# Minibinder swaps against an Aliarcobacter skirrowii STAS-like protein

The surface covered by this 63-residue minibinder combined helices and loops, with nonpolar patches among charged and polar side chains. It belonged to a STAS-like domain-containing protein from Aliarcobacter skirrowii. Structures and outcomes alike were computed, and no assay was involved.

Target sequence: MKIDIKEVIQRPQATVRTDGVKVYEAIEKLLDNKEKVEVDFSKITMVVSSFLNAAIGKLYGKYDEQFINENVKMIGLCEDDMELLNDIVIPNAKSFFENQNRIEKIEKNILGE

Starting binder: PSARDELIAEMQRRARAQAERPSDPDADLTPEEARRIFERGERLGISYREVQGYLLPEGPELP

The predicted pose of the binder on its target:
Amino acid sequence: MKIDIKEVIQRPQATVRTDGVKVYEAIEKLLDNKEKVEVDFSKITMVVSSFLNAAIGKLYGKYDEQFINENVKMIGLCEDDMELLNDIVIPNAKSFFENQNRIEKIEKNILGE
Amino acid sequence: PSARDELIAEMQRRARAQAERPSDPDADLTPEEARRIFERGERLGISYREVQGYLLPEGPELP
Repeated sequence: MKIDIKEVIQRPQATVRTDGVKVYEAIEKLLDNKEKVEVDFSKITMVVSSFLNAAIGKLYGKYDEQFINENVKMIGLCEDDMELLNDIVIPNAKSFFENQNRIEKIEKNILGE
Repeated sequence: PSARDELIAEMQRRARAQAERPSDPDADLTPEEARRIFERGERLGISYREVQGYLLPEGPELP
């Protein structure tokens, strides 16, 4: 299934966190229904990290990376946006959620004492 | 301070505000503000990719 980002957020600027959450929720719904997802940036004229963190980075808190790689495909990204996503947003998201899981494990051990 | 320096400082202030208040929607750029910043950056010799870089928050970001 294809998600047309401009249709979801109703503007060509992918620059605000709350619009990113709308895209995340659209992806989440399809993945939870066992559908493969194409996320289409072709009508988007500008992208910043706050949007991508909320839309794409957030997936790494719910789904395994291998599952995302197999079921979510980004299309229509220009080279600059692809670099921002792949070289900054995704690595930072993976690191963030790995650290969060580690902190939660430590907190459970402390509280269980 | 040049117009270029002023735009860079604005971008850095917005990125810092977002990093300090990652769940505050008022810290986010509006679509119109983002469009203005990218367009003005182009005219002042700051490329699209450089603007993306200046707008990266310093510190932890994901909600």

Each candidate was made from, and compared with, the working design, meaning the best one so far. Swapped residues are always the binder's.

## Phe38Gln + Gln52Phe

Introducing Phe38Gln + Gln52Phe was predicted to impair binding severely. Phe38, in helix 2, had rested on target Met46 and Val48. Gln52, in helix 3, had hydrogen-bonded to target Asp81 and the Val47 backbone, bonds a phenyl ring cannot make. No reliable pose emerged, and either swap could have been responsible.

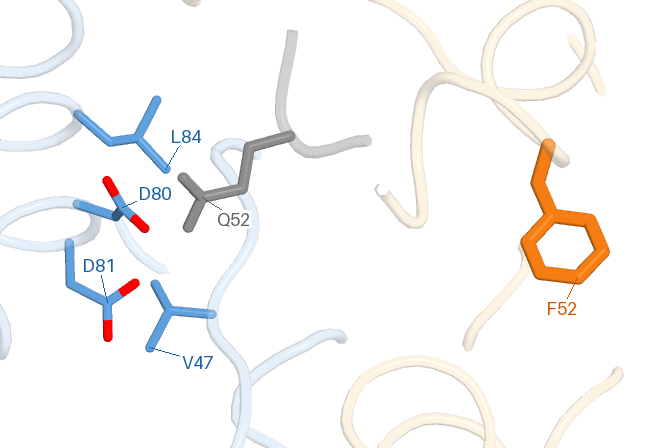
Gln52Phe near target Val47, Asp81 and Leu84, with the old side chain gray, the new one orange and target residues blue. These views use one predicted model apiece and draw its polar contacts as dashes; a bond that most other predictions lack is treated as absent in the text.

## Asp28Glu + Leu56Tyr

With Asp28Glu + Leu56Tyr applied, modelled contact weakened sharply. In the binder's loops, Asp28 had formed a salt bridge with target Arg17, and Leu56 had touched target Ile88. The longer acid or the bulkier ring may have fitted poorly, but the complex was too uncertain to tell.

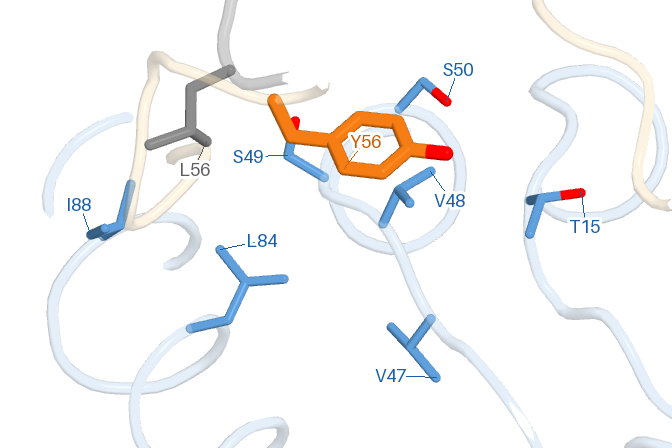
Leu56Tyr near target Val48, Ser49 and Ile88.

## Asp28Thr + Tyr48Arg

Asp28Thr + Tyr48Arg was a large predicted loss for binding. Threonine removed the charge paired with target Arg17. Tyr48, in helix 3, had lain against target Met46, Asp80 and Asp81, hydrogen-bonding to Asp81 and the Val47 backbone. Arginine might seem suited to those acids, yet the candidate had no dependable pose.

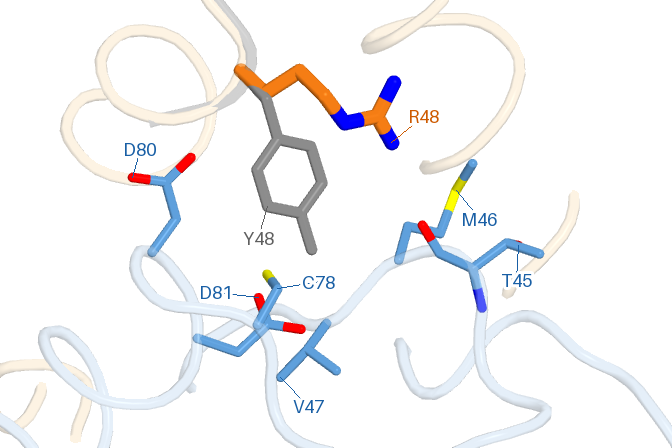
Tyr48Arg near target Met46, Asp80 and Asp81.

## Glu58Leu + Leu62Ala

With Glu58Leu + Leu62Ala, the binder was predicted to grip better. In the C-terminal loop, Glu58 had made no lasting contact, while Leu58 grazed target Asn92. Ala62 gave up leucine's packing on target Asn53, Ala93, Phe96 and Phe97 for a backbone hydrogen bond to Asn53. Binder Arg49 also gained a salt bridge with target Asp87, so the benefit may have come from resettling across the interface. This became the working design.

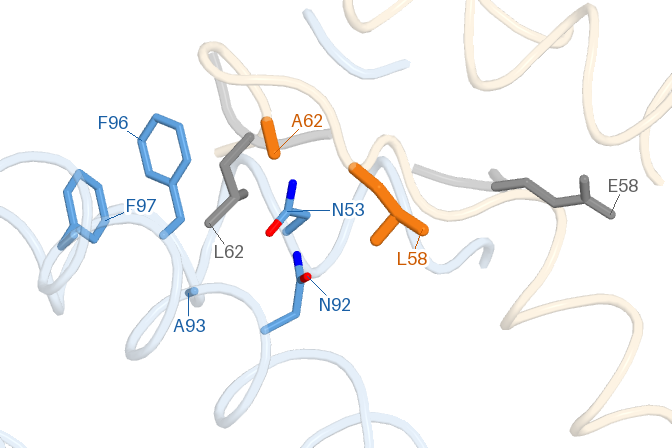
Glu58Leu + Leu62Ala near target Asn53, Asn92 and Phe96.

## Pro1Met + Gln18Arg + Arg40Glu

Introducing Pro1Met + Gln18Arg + Arg40Glu improved predicted binding. Positions 1 and 40 made no stable contact before or after. In helix 1, Gln18 had only brushed target Arg17 and Ser50, whereas the longer Arg18 packed against both. Binder Pro22 and Asp28 also made new contacts with Arg17, though binder Phe38 lost its packing. Enclosing Arg17 plausibly helped, and all three swaps were carried forward.

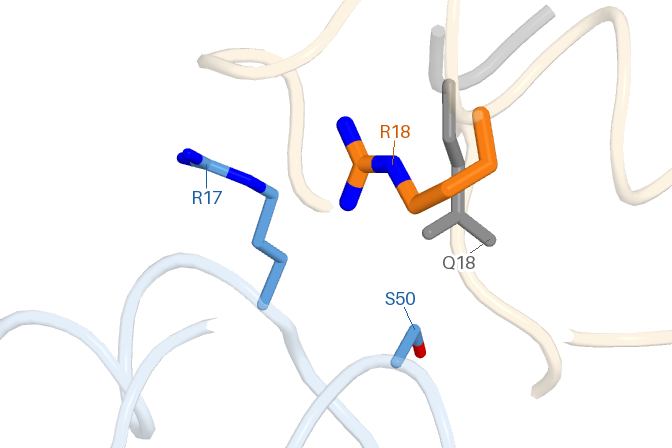
Gln18Arg beside target Arg17 and Ser50.

## Arg18Gln + Glu40Arg + Ala62Glu

When Arg18Gln + Glu40Arg + Ala62Glu was applied, contact was expected to weaken greatly. The pose shifted and the recent gains around target Arg17 faded, while position 40 still had no partner. Glu62 lost alanine's contact with target Phe96, an unlikely home for a charge. The two reversions and the new acid could not be weighed separately.

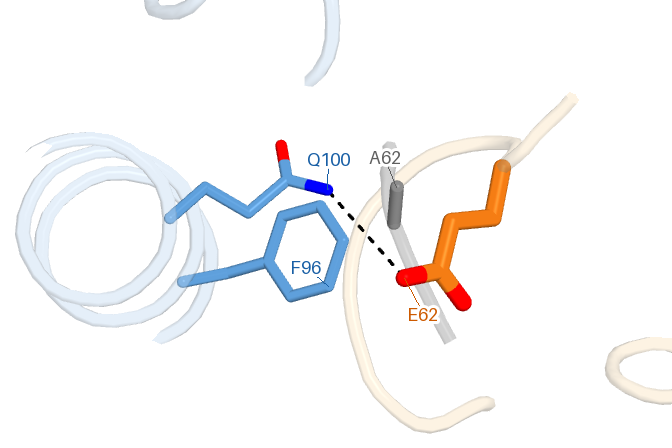
Ala62Glu with target Phe96 and Gln100.

## Gln52His + Leu56Asn + Gly59Val

Gln52His + Leu56Asn + Gly59Val was a heavy computed loss. Gln52 had bonded to the backbone of target Val47 and Ser49, Leu56 had packed on target Ser49, Asn53 and Val89, and Gly59 had skimmed target Phe96. No trustworthy pose remained. Altered hydrogen-bond geometry, lost nonpolar packing or a stiffer loop could each have contributed.

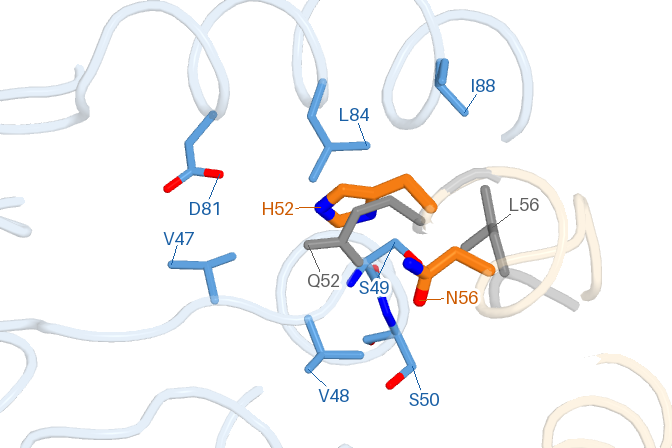
Gln52His + Leu56Asn near target Val47, Ser49 and Leu84.

## Asp5Glu + Met11Leu + Pro60Val

With Asp5Glu + Met11Leu + Pro60Val, the modelled grip improved. Neither the two helix 1 positions nor loop position 60 held the target, before or after. However, binder Glu61 gained packing on target Ser50 and a backbone hydrogen bond to target Asn53. Removing proline may have freed the tail to settle, though that swap was not isolated. This became the working design.

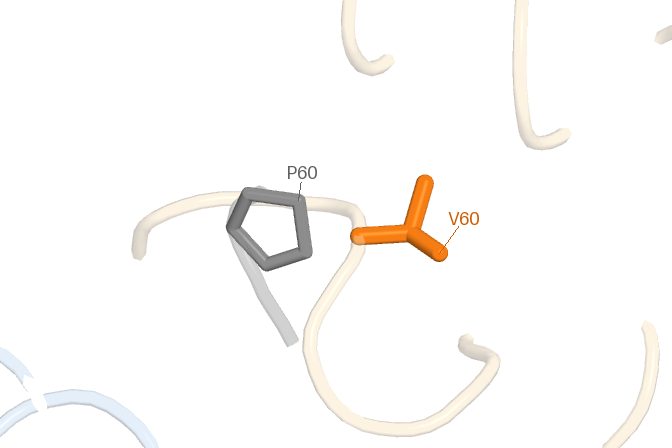
Pro60Val, with no target residue near enough to draw.

## Glu61Arg + Ala62Glu + Pro63Arg

Introducing Glu61Arg + Ala62Glu + Pro63Arg badly impaired predicted binding. Glu61 had formed a salt bridge with target Arg17, Ala62 had touched target Phe96, and Pro63 had nestled among target Asn53, Gly57, Lys58, Ala93, Phe96 and Phe97. In the shifted pose, Arg61 merely brushed target Val16, Glu62 approached the like-charged target Asp19, and Arg63 had no partner. These charges apparently dislodged the tail.

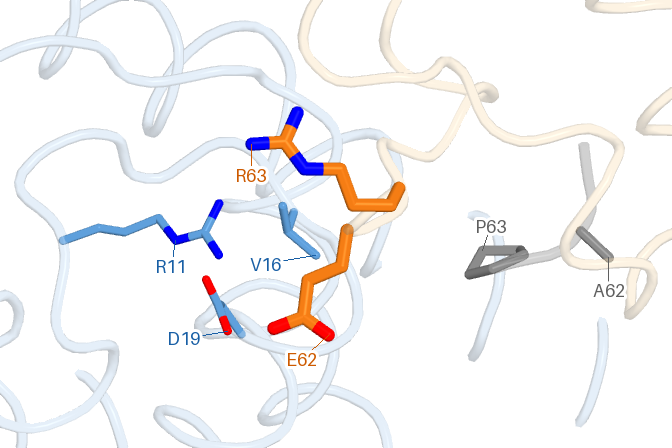
Ala62Glu + Pro63Arg with target Arg11, Val16 and Asp19.

## Arg18Glu + Leu29Phe + Leu56Gln

With Arg18Glu + Leu29Phe + Leu56Gln applied, computed contact weakened drastically, leaving no credible pose. Glu18 might have been expected to attract target Arg17, but it replaced a side chain that already packed there. Loop residue Leu29, on target Val48, became bulkier, and Leu56, on target Val89, became polar.

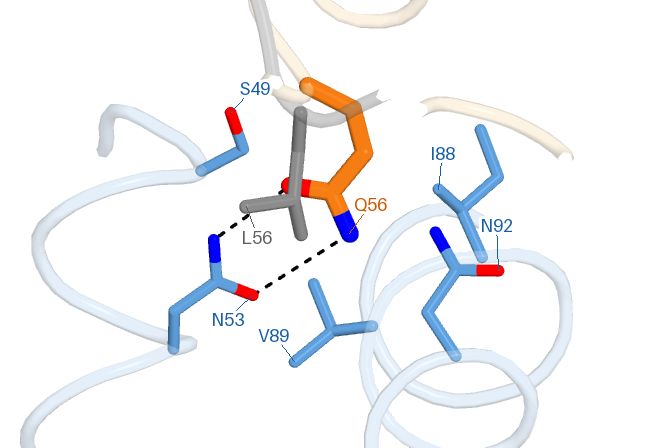
Leu56Gln near target Ser49, Asn53 and Val89.

## Leu29Met + Leu56Phe + Leu58Phe

Leu29Met + Leu56Phe + Leu58Phe was a major predicted loss. The leucines had packed on target Val48, Val89 and Asn92, respectively. All three replacements were nonpolar, yet the binder could not be placed with confidence, suggesting that shape mattered at one or more of these sites.

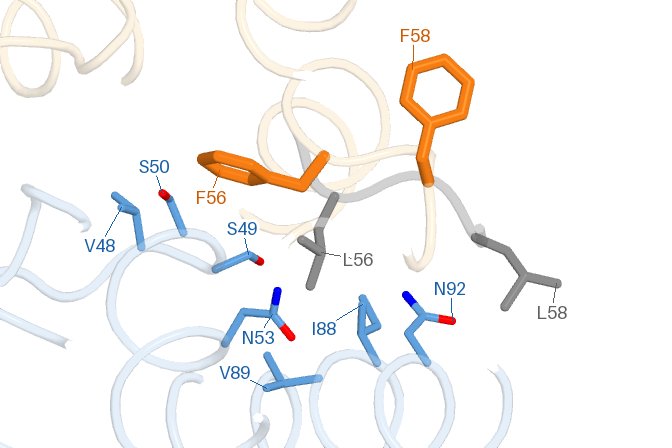
Leu56Phe + Leu58Phe near target Asn53, Val89 and Asn92.

## Asp28Thr + Leu29Phe + Leu56Ser

With Asp28Thr + Leu29Phe + Leu56Ser, the binder was predicted to grip far worse. It adopted a different pose, in which Thr28 grazed target Ser49 and Asn92, having lost aspartate's bond to the target Arg17 backbone. Phe29 and Ser56 kept none of the leucines' contacts. Serine was probably too small to replace that packing.

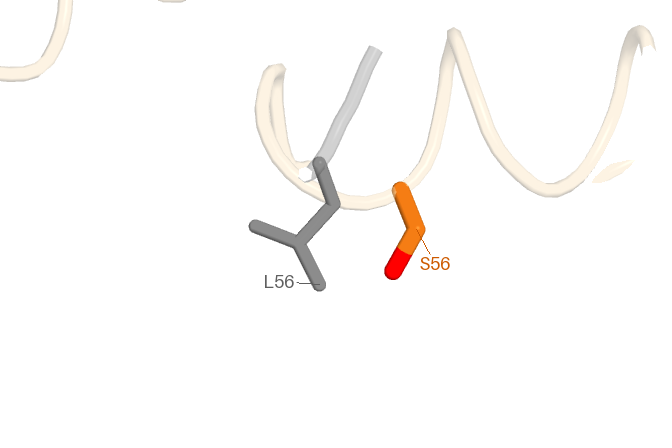
Leu56Ser, with no target residue within drawing range.

## Pro31Ala + Ala62Val

Introducing Pro31Ala + Ala62Val greatly impaired modelled binding, and the pose became uncertain. Pro31, in helix 2, had rested on target Gln13. Ala62 had touched target Phe96 and bonded through its backbone to target Arg17. Losing proline's rigidity or crowding the tail with branched valine were both possible causes.

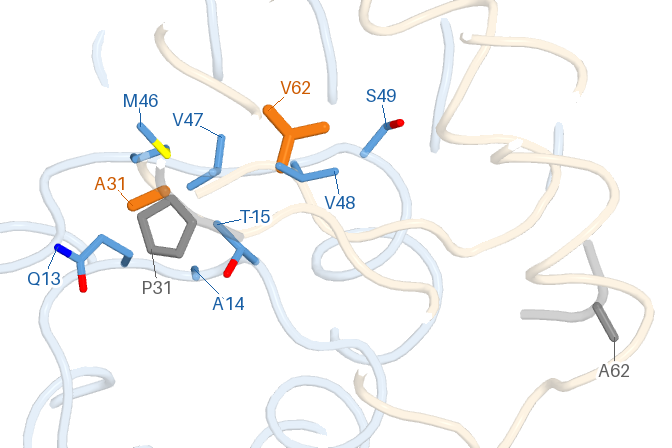
Pro31Ala + Ala62Val with target Gln13, Thr15 and Met46.

## Arg18Gln + Leu58Glu + Val60Pro

When Arg18Gln + Leu58Glu + Val60Pro was applied, predicted contact weakened markedly. Gln18 traded its packing for a hydrogen bond to target Ser50, and Glu58 traded packing on target Asn92 for a backbone bond. Pro60 took the patch around target Phe96 and Phe97 where binder Pro63 had sat. Binder Glu61 lost its bond to Ser50, so the tail may have slipped into a poorer arrangement.

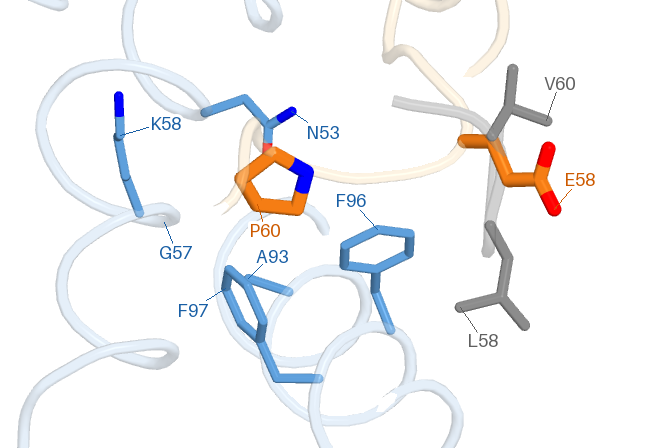
Leu58Glu + Val60Pro near target Asn53, Phe96 and Phe97.

## Leu58Glu + Ala62Leu

Leu58Glu + Ala62Leu was a steep computed loss. Restored Leu62 packed on target Asn53, Lys58, Phe96 and Phe97, but Glu58 scarcely reached target Asn92. Binder Glu61 lost its bonds to target Ser50 and Asn53, and binder Arg18 lay close to the like-charged target Arg17. The extra packing apparently did not offset these costs.

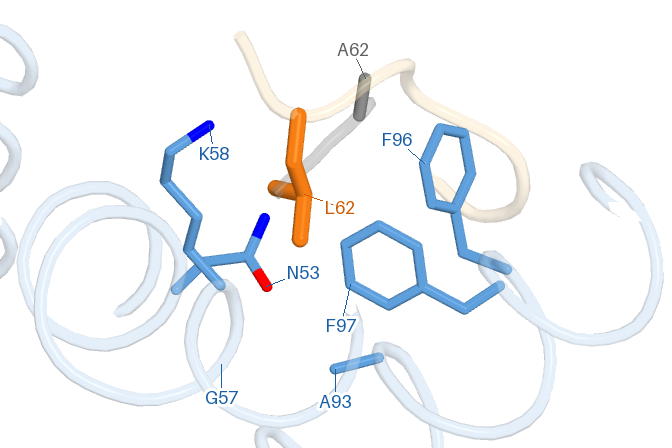
Ala62Leu near target Asn53, Phe96 and Phe97.

## Tyr48Asn + Leu55Tyr

With Tyr48Asn + Leu55Tyr, the binder was expected to grip worse. The short Asn48 only brushed target Asp80, Asp81 and Leu84, losing tyrosine's hydrogen bond to Asp81. In the same helix, Leu55 had grazed target Ser49, while Tyr55 packed on target Val48. Binder Arg18 and Pro22 also let go of target Arg17, which may have added to the loss.

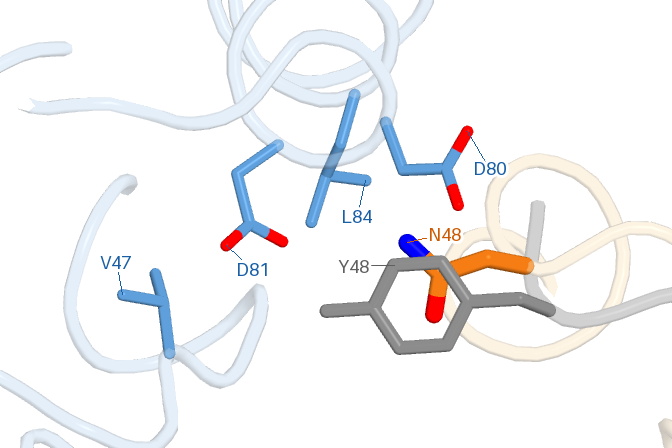
Tyr48Asn near target Asp80, Asp81 and Leu84.

## Gln52Leu + Ala62Val + Pro63Arg

Introducing Gln52Leu + Ala62Val + Pro63Arg severely impaired predicted binding, with no settled pose. Leucine could not supply Gln52's side-chain bonds to the target backbone, while the other swaps enlarged the tail residues that had met target Phe96. Both regions may have suffered.

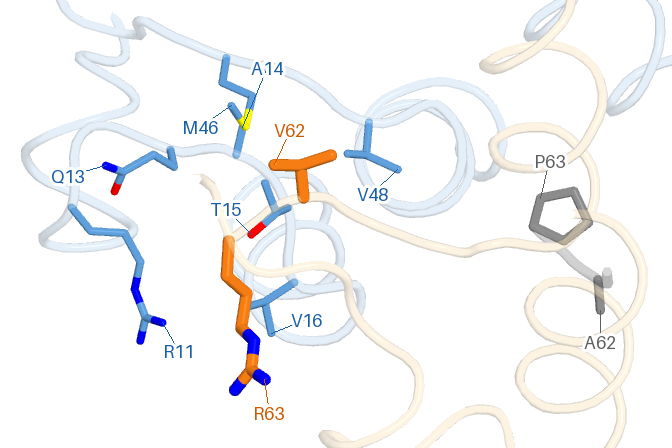
Ala62Val + Pro63Arg with target Gln13, Val16 and Met46.

## The final design

The best design combined Pro1Met + Asp5Glu + Met11Leu + Gln18Arg + Arg40Glu + Glu58Leu + Val-for-Pro at position 60 + Leu62Ala. Its interface was modelled with confidence, and its predicted binding was far better than at the start.

Final binder: MSAREELIAELQRRARARAERPSDPDADLTPEEARRIFEEGERLGISYREVQGYLLPLGVEAP

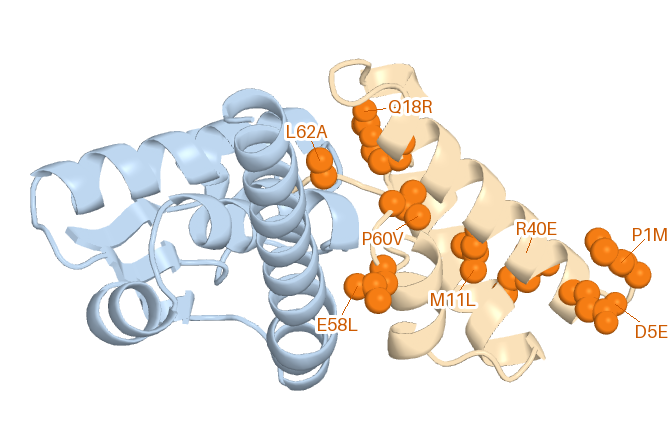
The final complex, with the target pale blue, the binder pale orange and side chains that differ from the start as orange spheres.

## What the predictions favored

Swaps always came in groups, so individual preferences remain inferences. The predictions favored surrounding target Arg17 with packing from binder Arg18 and Pro22, a backbone contact from Asp28 and an opposing charge from Glu61. In binder helix 3, they favored the long reach of Tyr48 to target Asp81, a positive Arg49 at target Asp87, and the amide of Gln52 at the backbone of target Val47 and Ser49.

Leucines suited binder positions 29, 56 and 58, against target Val48, Val89 and Asn92. The favored tail had valine at 60, a small Ala62, and Pro63 on the patch around target Phe96 and Phe97.

Combinations to avoid were those that replaced Gln52 or Tyr48, made Leu56 aromatic or polar, returned an acid to position 58, or added bulk or charge at 62 and 63. New local packing did not help when hydrogen bonds elsewhere were lost with it.